# Reviewing nanobody mutations against a PadR domain

## The starting design

The starting design was a 113-residue nanobody (VHH) set against the PadR N-terminal domain of a Bacteroidota transcription regulator. All structures and binding effects here came from computation, not experiment.

Target sequence: MSEYSLGSLEETILVIVLMKEESYGVEIAKVYENHVKQSISLPAIHIVLKRLEKKGLVKSSFGEPTPERGGKRKKYYQGTPAGYRIAQELQQRRSEMWSLVPKTSLQYGLI

Starting binder sequence: EVQLVESGGGVVQPGGSLRLSCVASRIISRISAMAWYRQTPGNQRDWLATILYSGDTYYADSVKGRFTVSRDNAKNTVYLQMNSLRPEDTALYYCRDEVDDYWGQGTLVTVSS

Modelled complex:
């Protein structure tokens, strides 16, 4: 696990890739903006995806050519079983820690 | 672990220009993607421009042709040249290590007569 230290953006992108059977960079950028409430560049998305692929957490393939891309195939990404398990473990740890946070508190205005 | 400090914001009239600077605590040629964002109150931070370690640049449609991102490795600095400024460009401008997700504190740009 030492080489699987995930940055904040890497973890976010991994989860987005896991939402569907396959994803393209433009789709990932749209989902990111919808949930994170800030935009992100496509070059940054692709750099993060390459890092995740090197870690074995996602894999890439080429789809069908499209006229919009000059006939070039689009590269798409899918999560791997290792990617799913790591994302699930991270989410579970966060949920467990959050469950210890008081649900009512005068200090936080939660009455 | 990267510290980013923006500067160069200020008050300028419509049609004017400003150059923003972002000094990094790490050698910028080792940062994969440096980006500029802006934010108005109550809104999300919007991506404007990215410069990669390779020197390649990318722009949002809203600023293409008016804004130019560049870098100076000797000064460890990334710049945003903003020309033909409009009142709607009034915002807090941020520098970001986009891939490793580090943000500066922002510099305010106000475009008003």
């Amino acid at each position: 696990m030492s080489e699987y230290s995930l940055g904040s953006l890497e973890e976010t992108i991994l989860v987005i890739v896991l939402m569907k059977e396959e994803s393209y960079g433009v789709e990932i950028a749209k989902v990111y903006e919808n949930h994170v409430k800030q935009s992100i560049s496509l070059p940054a998305i692709h750099i993060v995806l390459k890092r995740l692929e090197k870690k074995g957490l996602v894999k890439s393939s080429f789809g069908e050519p499209t006229p919009e891309r000059g006939g070039k195939r689009k590269k798409y990404y899918q999560g791997t079983p290792a990617g799913y398990r790591i994302a699930q473990e991270l989410q579970q740890r966060r949920s467990e820690m959050w469950s210890l946070v008081p649900k009512t508190s005068l200090q936080y205005g939660l009455i | 672990e990267v510290q980013l400090v923006e500067s160069g914001g200020g008050v300028v009239q419509p049609g004017g220009s400003l150059r923003l600077s972002c000094v990094a605590s790490r050698i910028i040629s080792r940062i994969s993607a440096m980006a500029w964002y802006r934010q108005t109150p109550g809104n999300q931070r919007d991506w404007l421009a990215t410069i990669l370690y390779s020197g390649d640049t990318y722009y949002a449609d809203s600023v293409k042709g008016r804004f130019t991102v560049s870098r100076d490795n000797a000064k460890n600095t990334v710049y945003l040249q903003m020309n033909s400024l409009r009142p709607e460009d009034t915002a807090l401008y941020y520098c970001r290590d986009e891939v490793d997700d580090y943000w500066g504190q922002g510099t305010l740009v106000t475009v008003s007569s």

Residues are numbered sequentially along each chain, not by an antibody scheme.

The binder's framework lay along the target's K37–S41 loop, hydrogen-bonding to it through Y37, R45 and W47, while binder Q44 reached target E33. The CDRs met the adjoining helix at target P43, A44, I47 and R51. This was the first working design, the reference each variant was built from and compared with.

## T50Q/L52F

In the binder's CDR2, T50 hydrogen-bonded to target S41 and L52 rested on target P43. The variant was predicted to weaken binding greatly. No reliable pose emerged, perhaps because the larger side chains crowded the start of the helix.

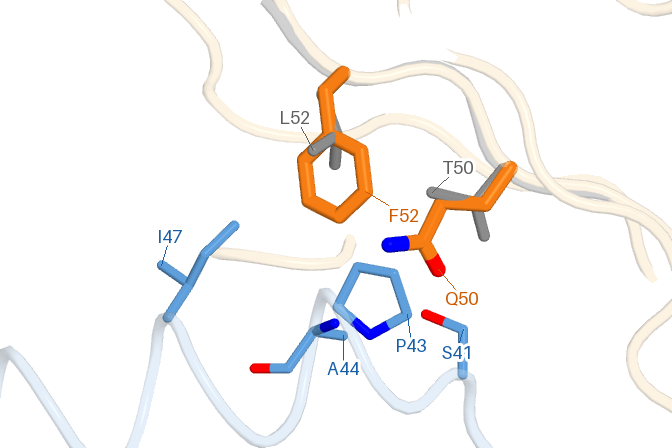
L52F and T50Q near target S41 and P43, overlaid on the earlier pose, with old side chains gray, new ones orange and target residues blue. Only one of the repeated predictions is pictured each time, with dashes for its possible hydrogen bonds; the description keeps to bonds found in a majority of the models.

## T50Q/L52M/D100E

The same CDR2 positions changed along with CDR3's D100, which formed a salt bridge to target R51. Predicted binding was much weaker, and the binder could not be placed with confidence. Flexible methionine and a conserved negative charge were not enough in this combination.

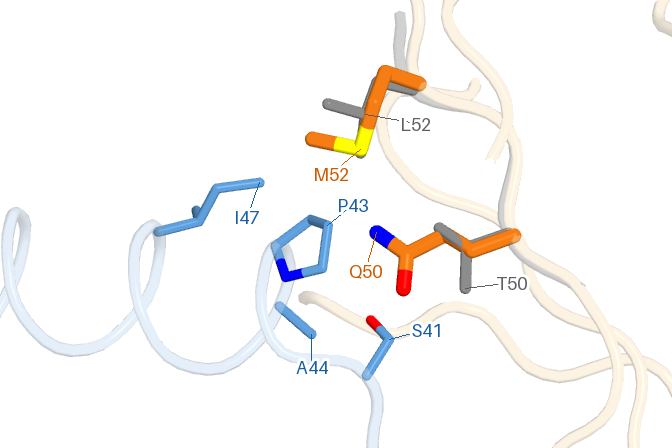
L52M and T50Q near target S41 and P43, overlaid on the earlier pose.

## S32D/Y53I

Binder S32 in CDR1 lay against target I47 and hydrogen-bonded to target R51, while Y53 in CDR2 had no lasting contact. The pair was predicted to improve binding and became the working design. D32 kept the I47 contact and formed a salt bridge with R51, whereas I53 stayed clear of the target. A second carboxylate beside the arginine is the likely explanation, though neither mutation was tested alone.

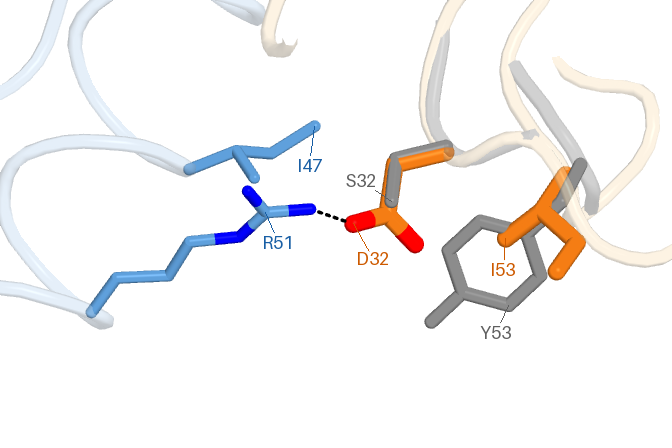
S32D and Y53I with target I47 and R51.

## R96Y/E98M

In CDR3, R96 hydrogen-bonded to target Y32. Binder E98 lay against target I40 and A44 and hydrogen-bonded to target S41, including its backbone. The variant was far inferior by the score and had no dependable pose. Methionine probably could not replace the carboxylate's hydrogen bonds.

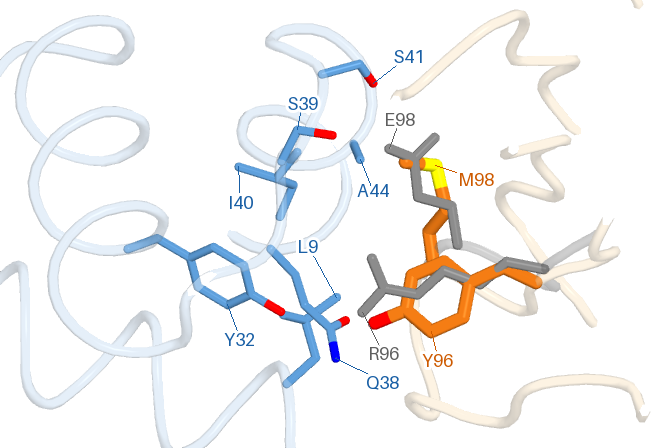
E98M and R96Y with target Y32, I40, S41 and A44.

## D32S/E98S

This variant reverted binder D32, the partner of target R51, and shortened E98 at target S41. Predicted binding was much weaker, with no settled placement. Since the starting design had docked with S32, suspicion falls on S98, likely too short to reach.

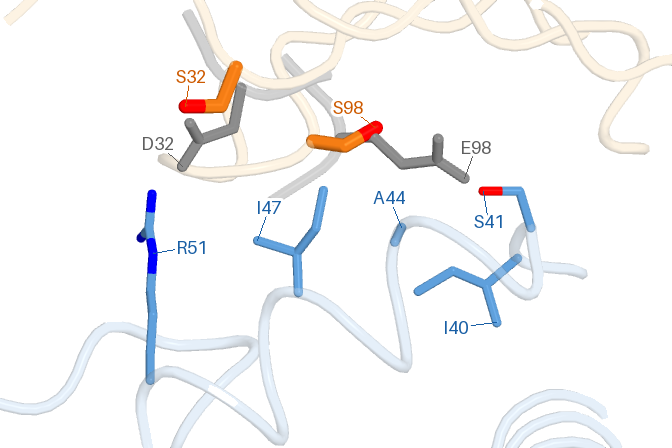
E98S and D32S near target S41, I47 and R51, overlaid on the earlier pose.

## T50R/E98K/D100N

Binder T50 and E98 both held target S41, and D100 paired with target R51. Replacing them was predicted to impair binding severely and left the pose uncertain. Trading acids for positive or neutral groups plausibly suited neither S41's hydrogen-bond donors nor R51's charge.

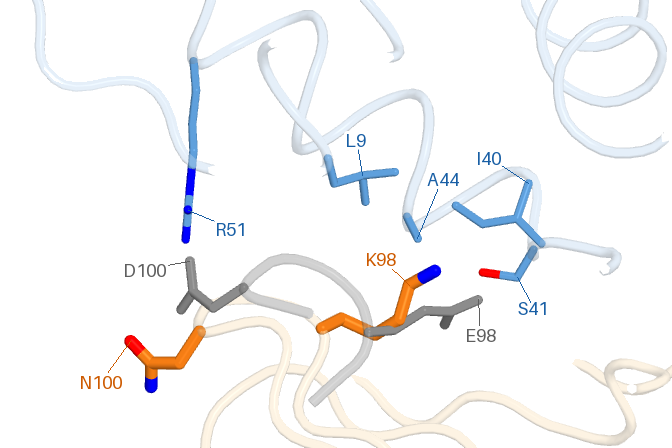
E98K and D100N near target S41 and R51, overlaid on the earlier pose.

## L52V/D101K

Binder L52 sat on target P43, while D101 in CDR3 only grazed target S8 and L9. The variant was predicted to weaken binding greatly. V52 touched target I47 instead of P43, and K101 settled against L9. Farther away, binder Q44 lost its contacts with target E33 and Q38, suggesting that the binder had shifted at the framework's expense.

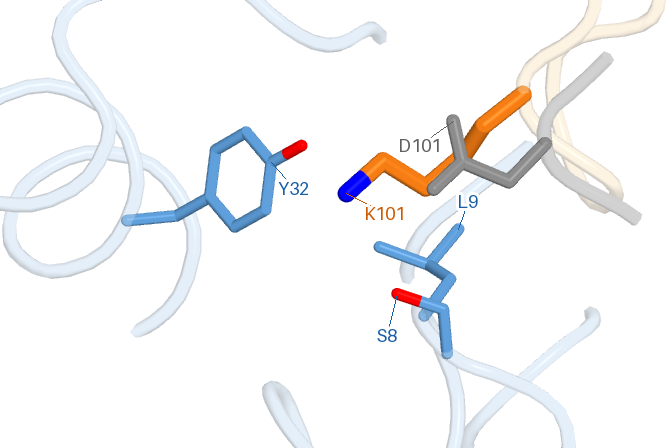
D101K with target S8, L9 and Y32.

## D32G/D100H/D101L

Binder D32 and D100 both formed salt bridges with target R51, and D101 skimmed target S8 and L9. Predicted binding was far weaker, without a trustworthy pose. Removing the arginine's acidic partners is the simplest explanation.

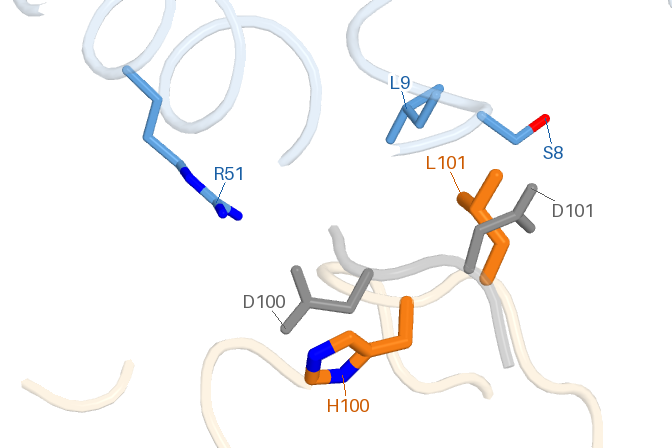
D101L and D100H with target S8, L9 and R51.

## I53Y/V99I

Binder I53 had no stable contact, whereas V99 in CDR3 nestled against target A44, I47 and R51. The variant was inferior by the score. Restored Y53 still made no lasting contact, and I99 kept A44 and I47 but exchanged R51 for target V48. The extra methylene may have fitted the helix less well, although the reversion could also have contributed.

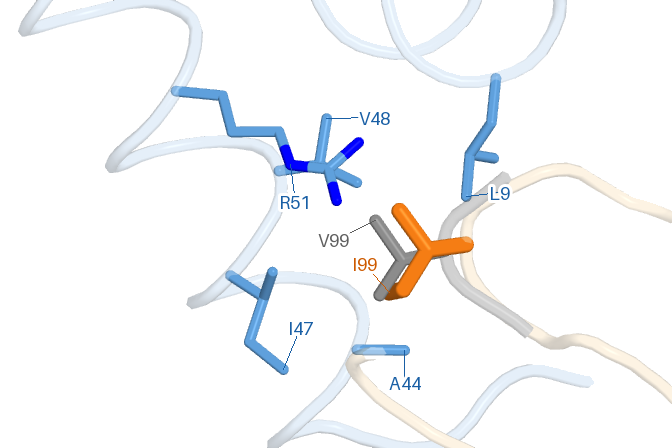
V99I with target A44, I47, V48 and R51.

## Y58F/R96L/D100S

Binder Y58 in CDR2 rested on target P43, R96 bonded to target Y32, and D100 paired with target R51. These mutations were predicted to impair binding sharply. No clear pose formed, possibly because serine could not sustain the salt bridge.

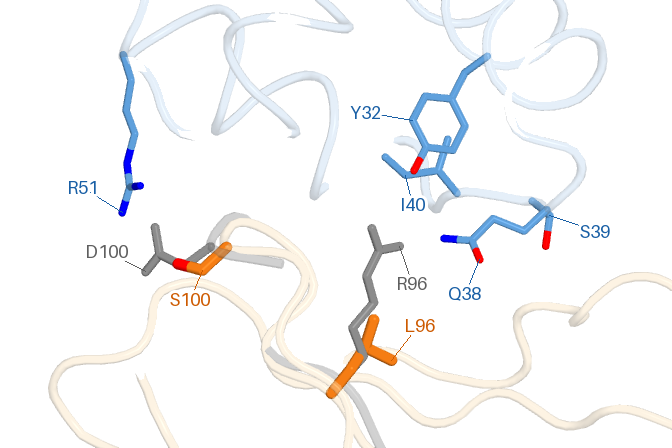
R96L and D100S with target Y32, Q38 and R51.

## Y58F/R96S/D100W

The same binder residues, facing target P43, Y32 and R51, were changed again. Predicted binding was much weaker and the placement unresolved. Tryptophan put uncharged bulk where an acid had met R51, a plausible but unisolated cause.

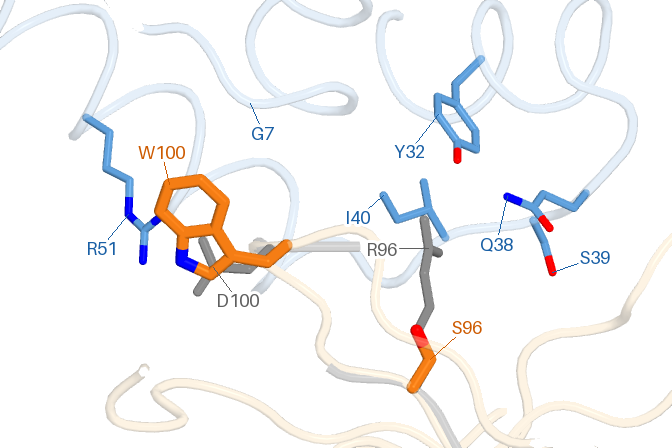
D100W and R96S near target Y32 and R51, overlaid on the earlier pose.

## L52A/D101G

Binder L52 covered target P43, and D101 brushed target S8 and L9. The variant was far inferior by the score, with no reliable docking. Alanine may have left the proline exposed, and glycine may have loosened CDR3.

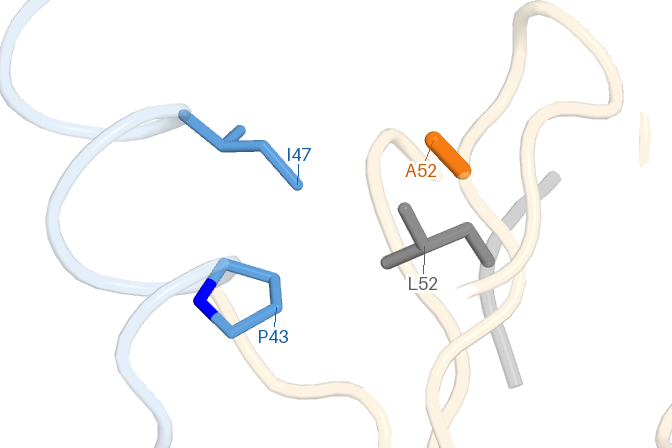
L52A with target P43 and I47.

## T50I/L52V/D100I

Binder T50, L52 and D100 met target S41, P43 and R51, respectively. The branched hydrophobic replacements were predicted to weaken binding greatly and gave no convincing pose. Lost polar bonds and a shorter reach toward P43 could both have mattered.

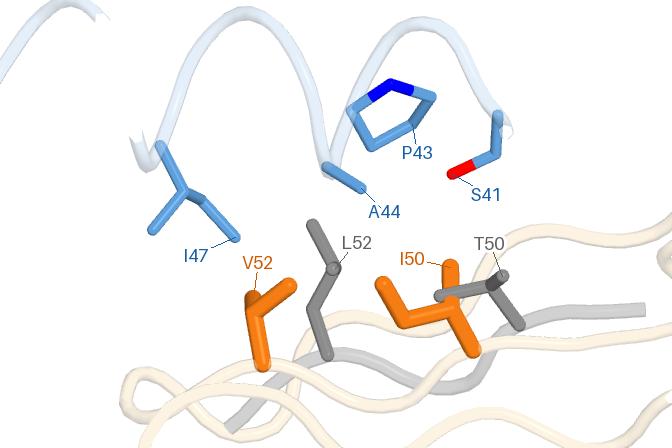
T50I and L52V with target S41 and P43.

## Y58S/R96Y/E98T

Binder Y58 lay on target P43, while R96 and E98 hydrogen-bonded to target Y32 and S41. Predicted binding was far weaker, and the pose was indeterminate. Serine offered the proline no ring, and threonine probably lacked glutamate's reach.

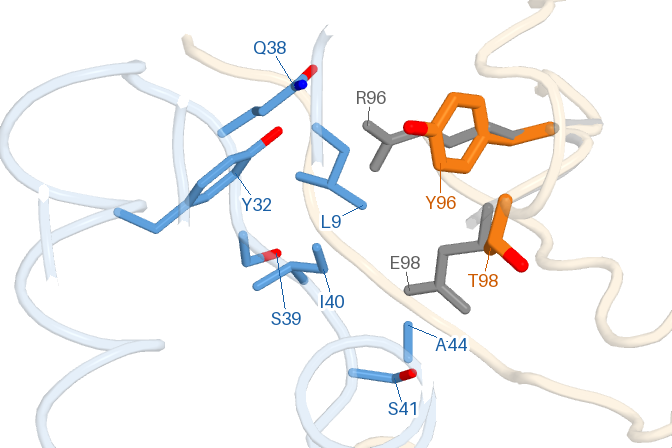
E98T and R96Y near target Y32 and S41, overlaid on the earlier pose.

## E98D/V99I/D100Y

This CDR3 stretch ran from target S41 across A44 and I47 to R51. Changing it was predicted to impair binding severely, leaving no secure placement. V99I had retained a pose earlier, which points toward the shortened acid at 98 or the missing one at 100.

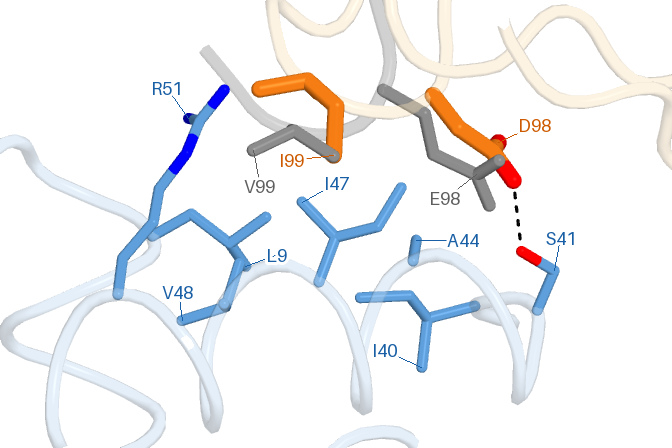
V99I and E98D with target S41, A44, I47 and R51.

## A33S/Y58D/V99G

Binder A33 in CDR1 just reached target I47, Y58 lay on target P43, and V99 sat against the helix. The variant was much inferior by the score and found no dependable pose. It likely stripped too much nonpolar surface from P43, A44 and I47.

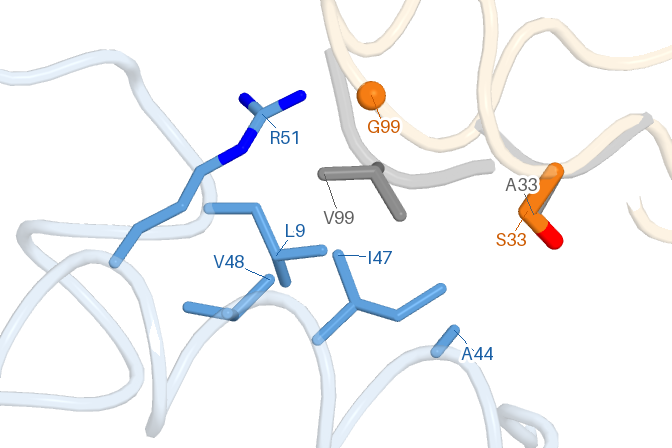
V99G and A33S near target A44 and I47, overlaid on the earlier pose.

## Y58H/R96S/D101Y

Binder Y58 rested on target P43, R96 hydrogen-bonded to target Y32, and D101 grazed target S8 and L9. The combination was predicted to strengthen binding and became the working design.

H58 stayed on P43, S96 made no lasting contact, and Y101 lightly touched target S8, L9, Y32 and Q38. Binder Y37 and R45 gained packing against Q38. Meanwhile, Y37 stopped packing on target S39, T50 lost its bond to target S41, and E98 left target I40.

A small residue at 96 may have made room for the tyrosine and let the framework settle onto Q38. The mixed contact changes do not establish this, and R96S had also appeared in a much inferior variant.

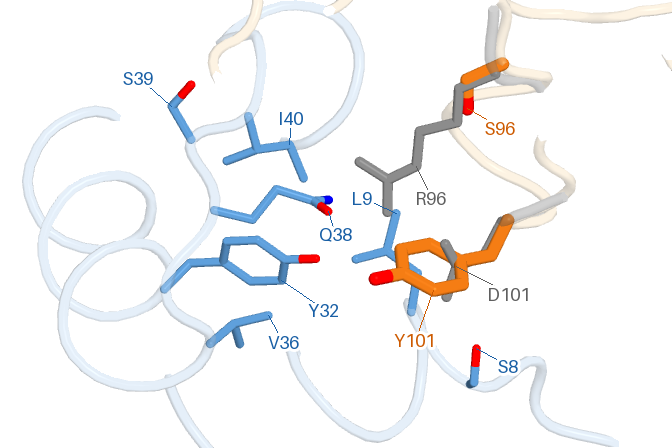
D101Y and R96S with target S8, L9, Y32 and Q38.

## H58F/D100Y/Y101D

Binder H58 lay on target P43, D100 paired with target R51, and Y101 skimmed the surface around target L9 and Y32. Predicted binding was much weaker, with no credible pose. An acid at 101 apparently could not stand in for the one at 100, though the other changes cloud that reading.

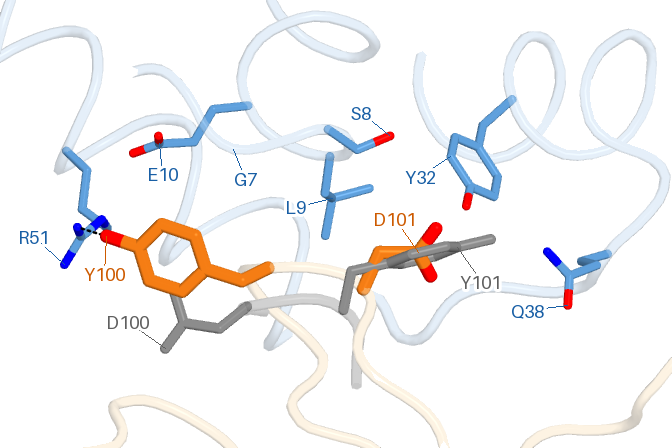
D100Y and Y101D with target L9, Y32 and R51.

## D32T/E98D

Binder D32 met target I47 and R51, while E98 bonded to target S41 and touched A44. The pair was predicted to weaken binding greatly, and the pose was unresolved. Threonine removed a charge facing R51, and aspartate was perhaps too short for S41.

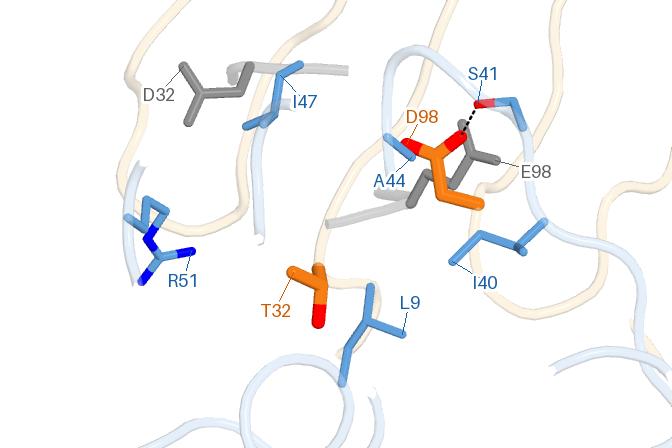
E98D and D32T with target S41, I47 and R51.

## The resulting design

The best design carried S32D/Y53I/Y58H/R96S/D101Y. It was superior to the start by the score, and its interface was predicted with confidence.

Final binder sequence: EVQLVESGGGVVQPGGSLRLSCVASRIISRIDAMAWYRQTPGNQRDWLATILISGDTHYADSVKGRFTVSRDNAKNTVYLQMNSLRPEDTALYYCSDEVDYYWGQGTLVTVSS

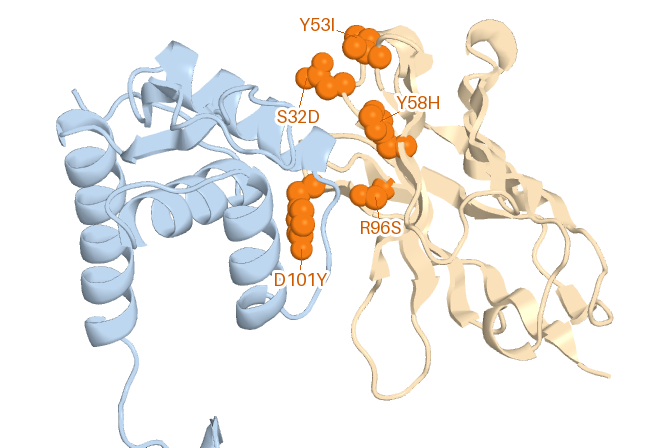
The final complex, with the target pale blue, the binder pale orange and side chains differing from the start as orange spheres.

## What this target wants

The predictions favor acidic binder residues around target R51, namely D32 and D100, and a full-length glutamate at 98 to hydrogen-bond with target S41. Along the helix, they favor L52 and a ring such as H58 on target P43, with compact V99 against target A44 and I47. Binder Y37, Q44, R45, W47 and W103 held the target's loop and nearby E33, but were never mutated.

Binder positions 53, 96 and 101 appeared more adaptable, with S96 and Y101 favored in combination with H58. The predictions argue against replacing T50, L52, E98, V99 or D100, since every variant that did so was inferior, even with conservative substitutions. Because mutations always came in groups, these remain inferences about individual positions.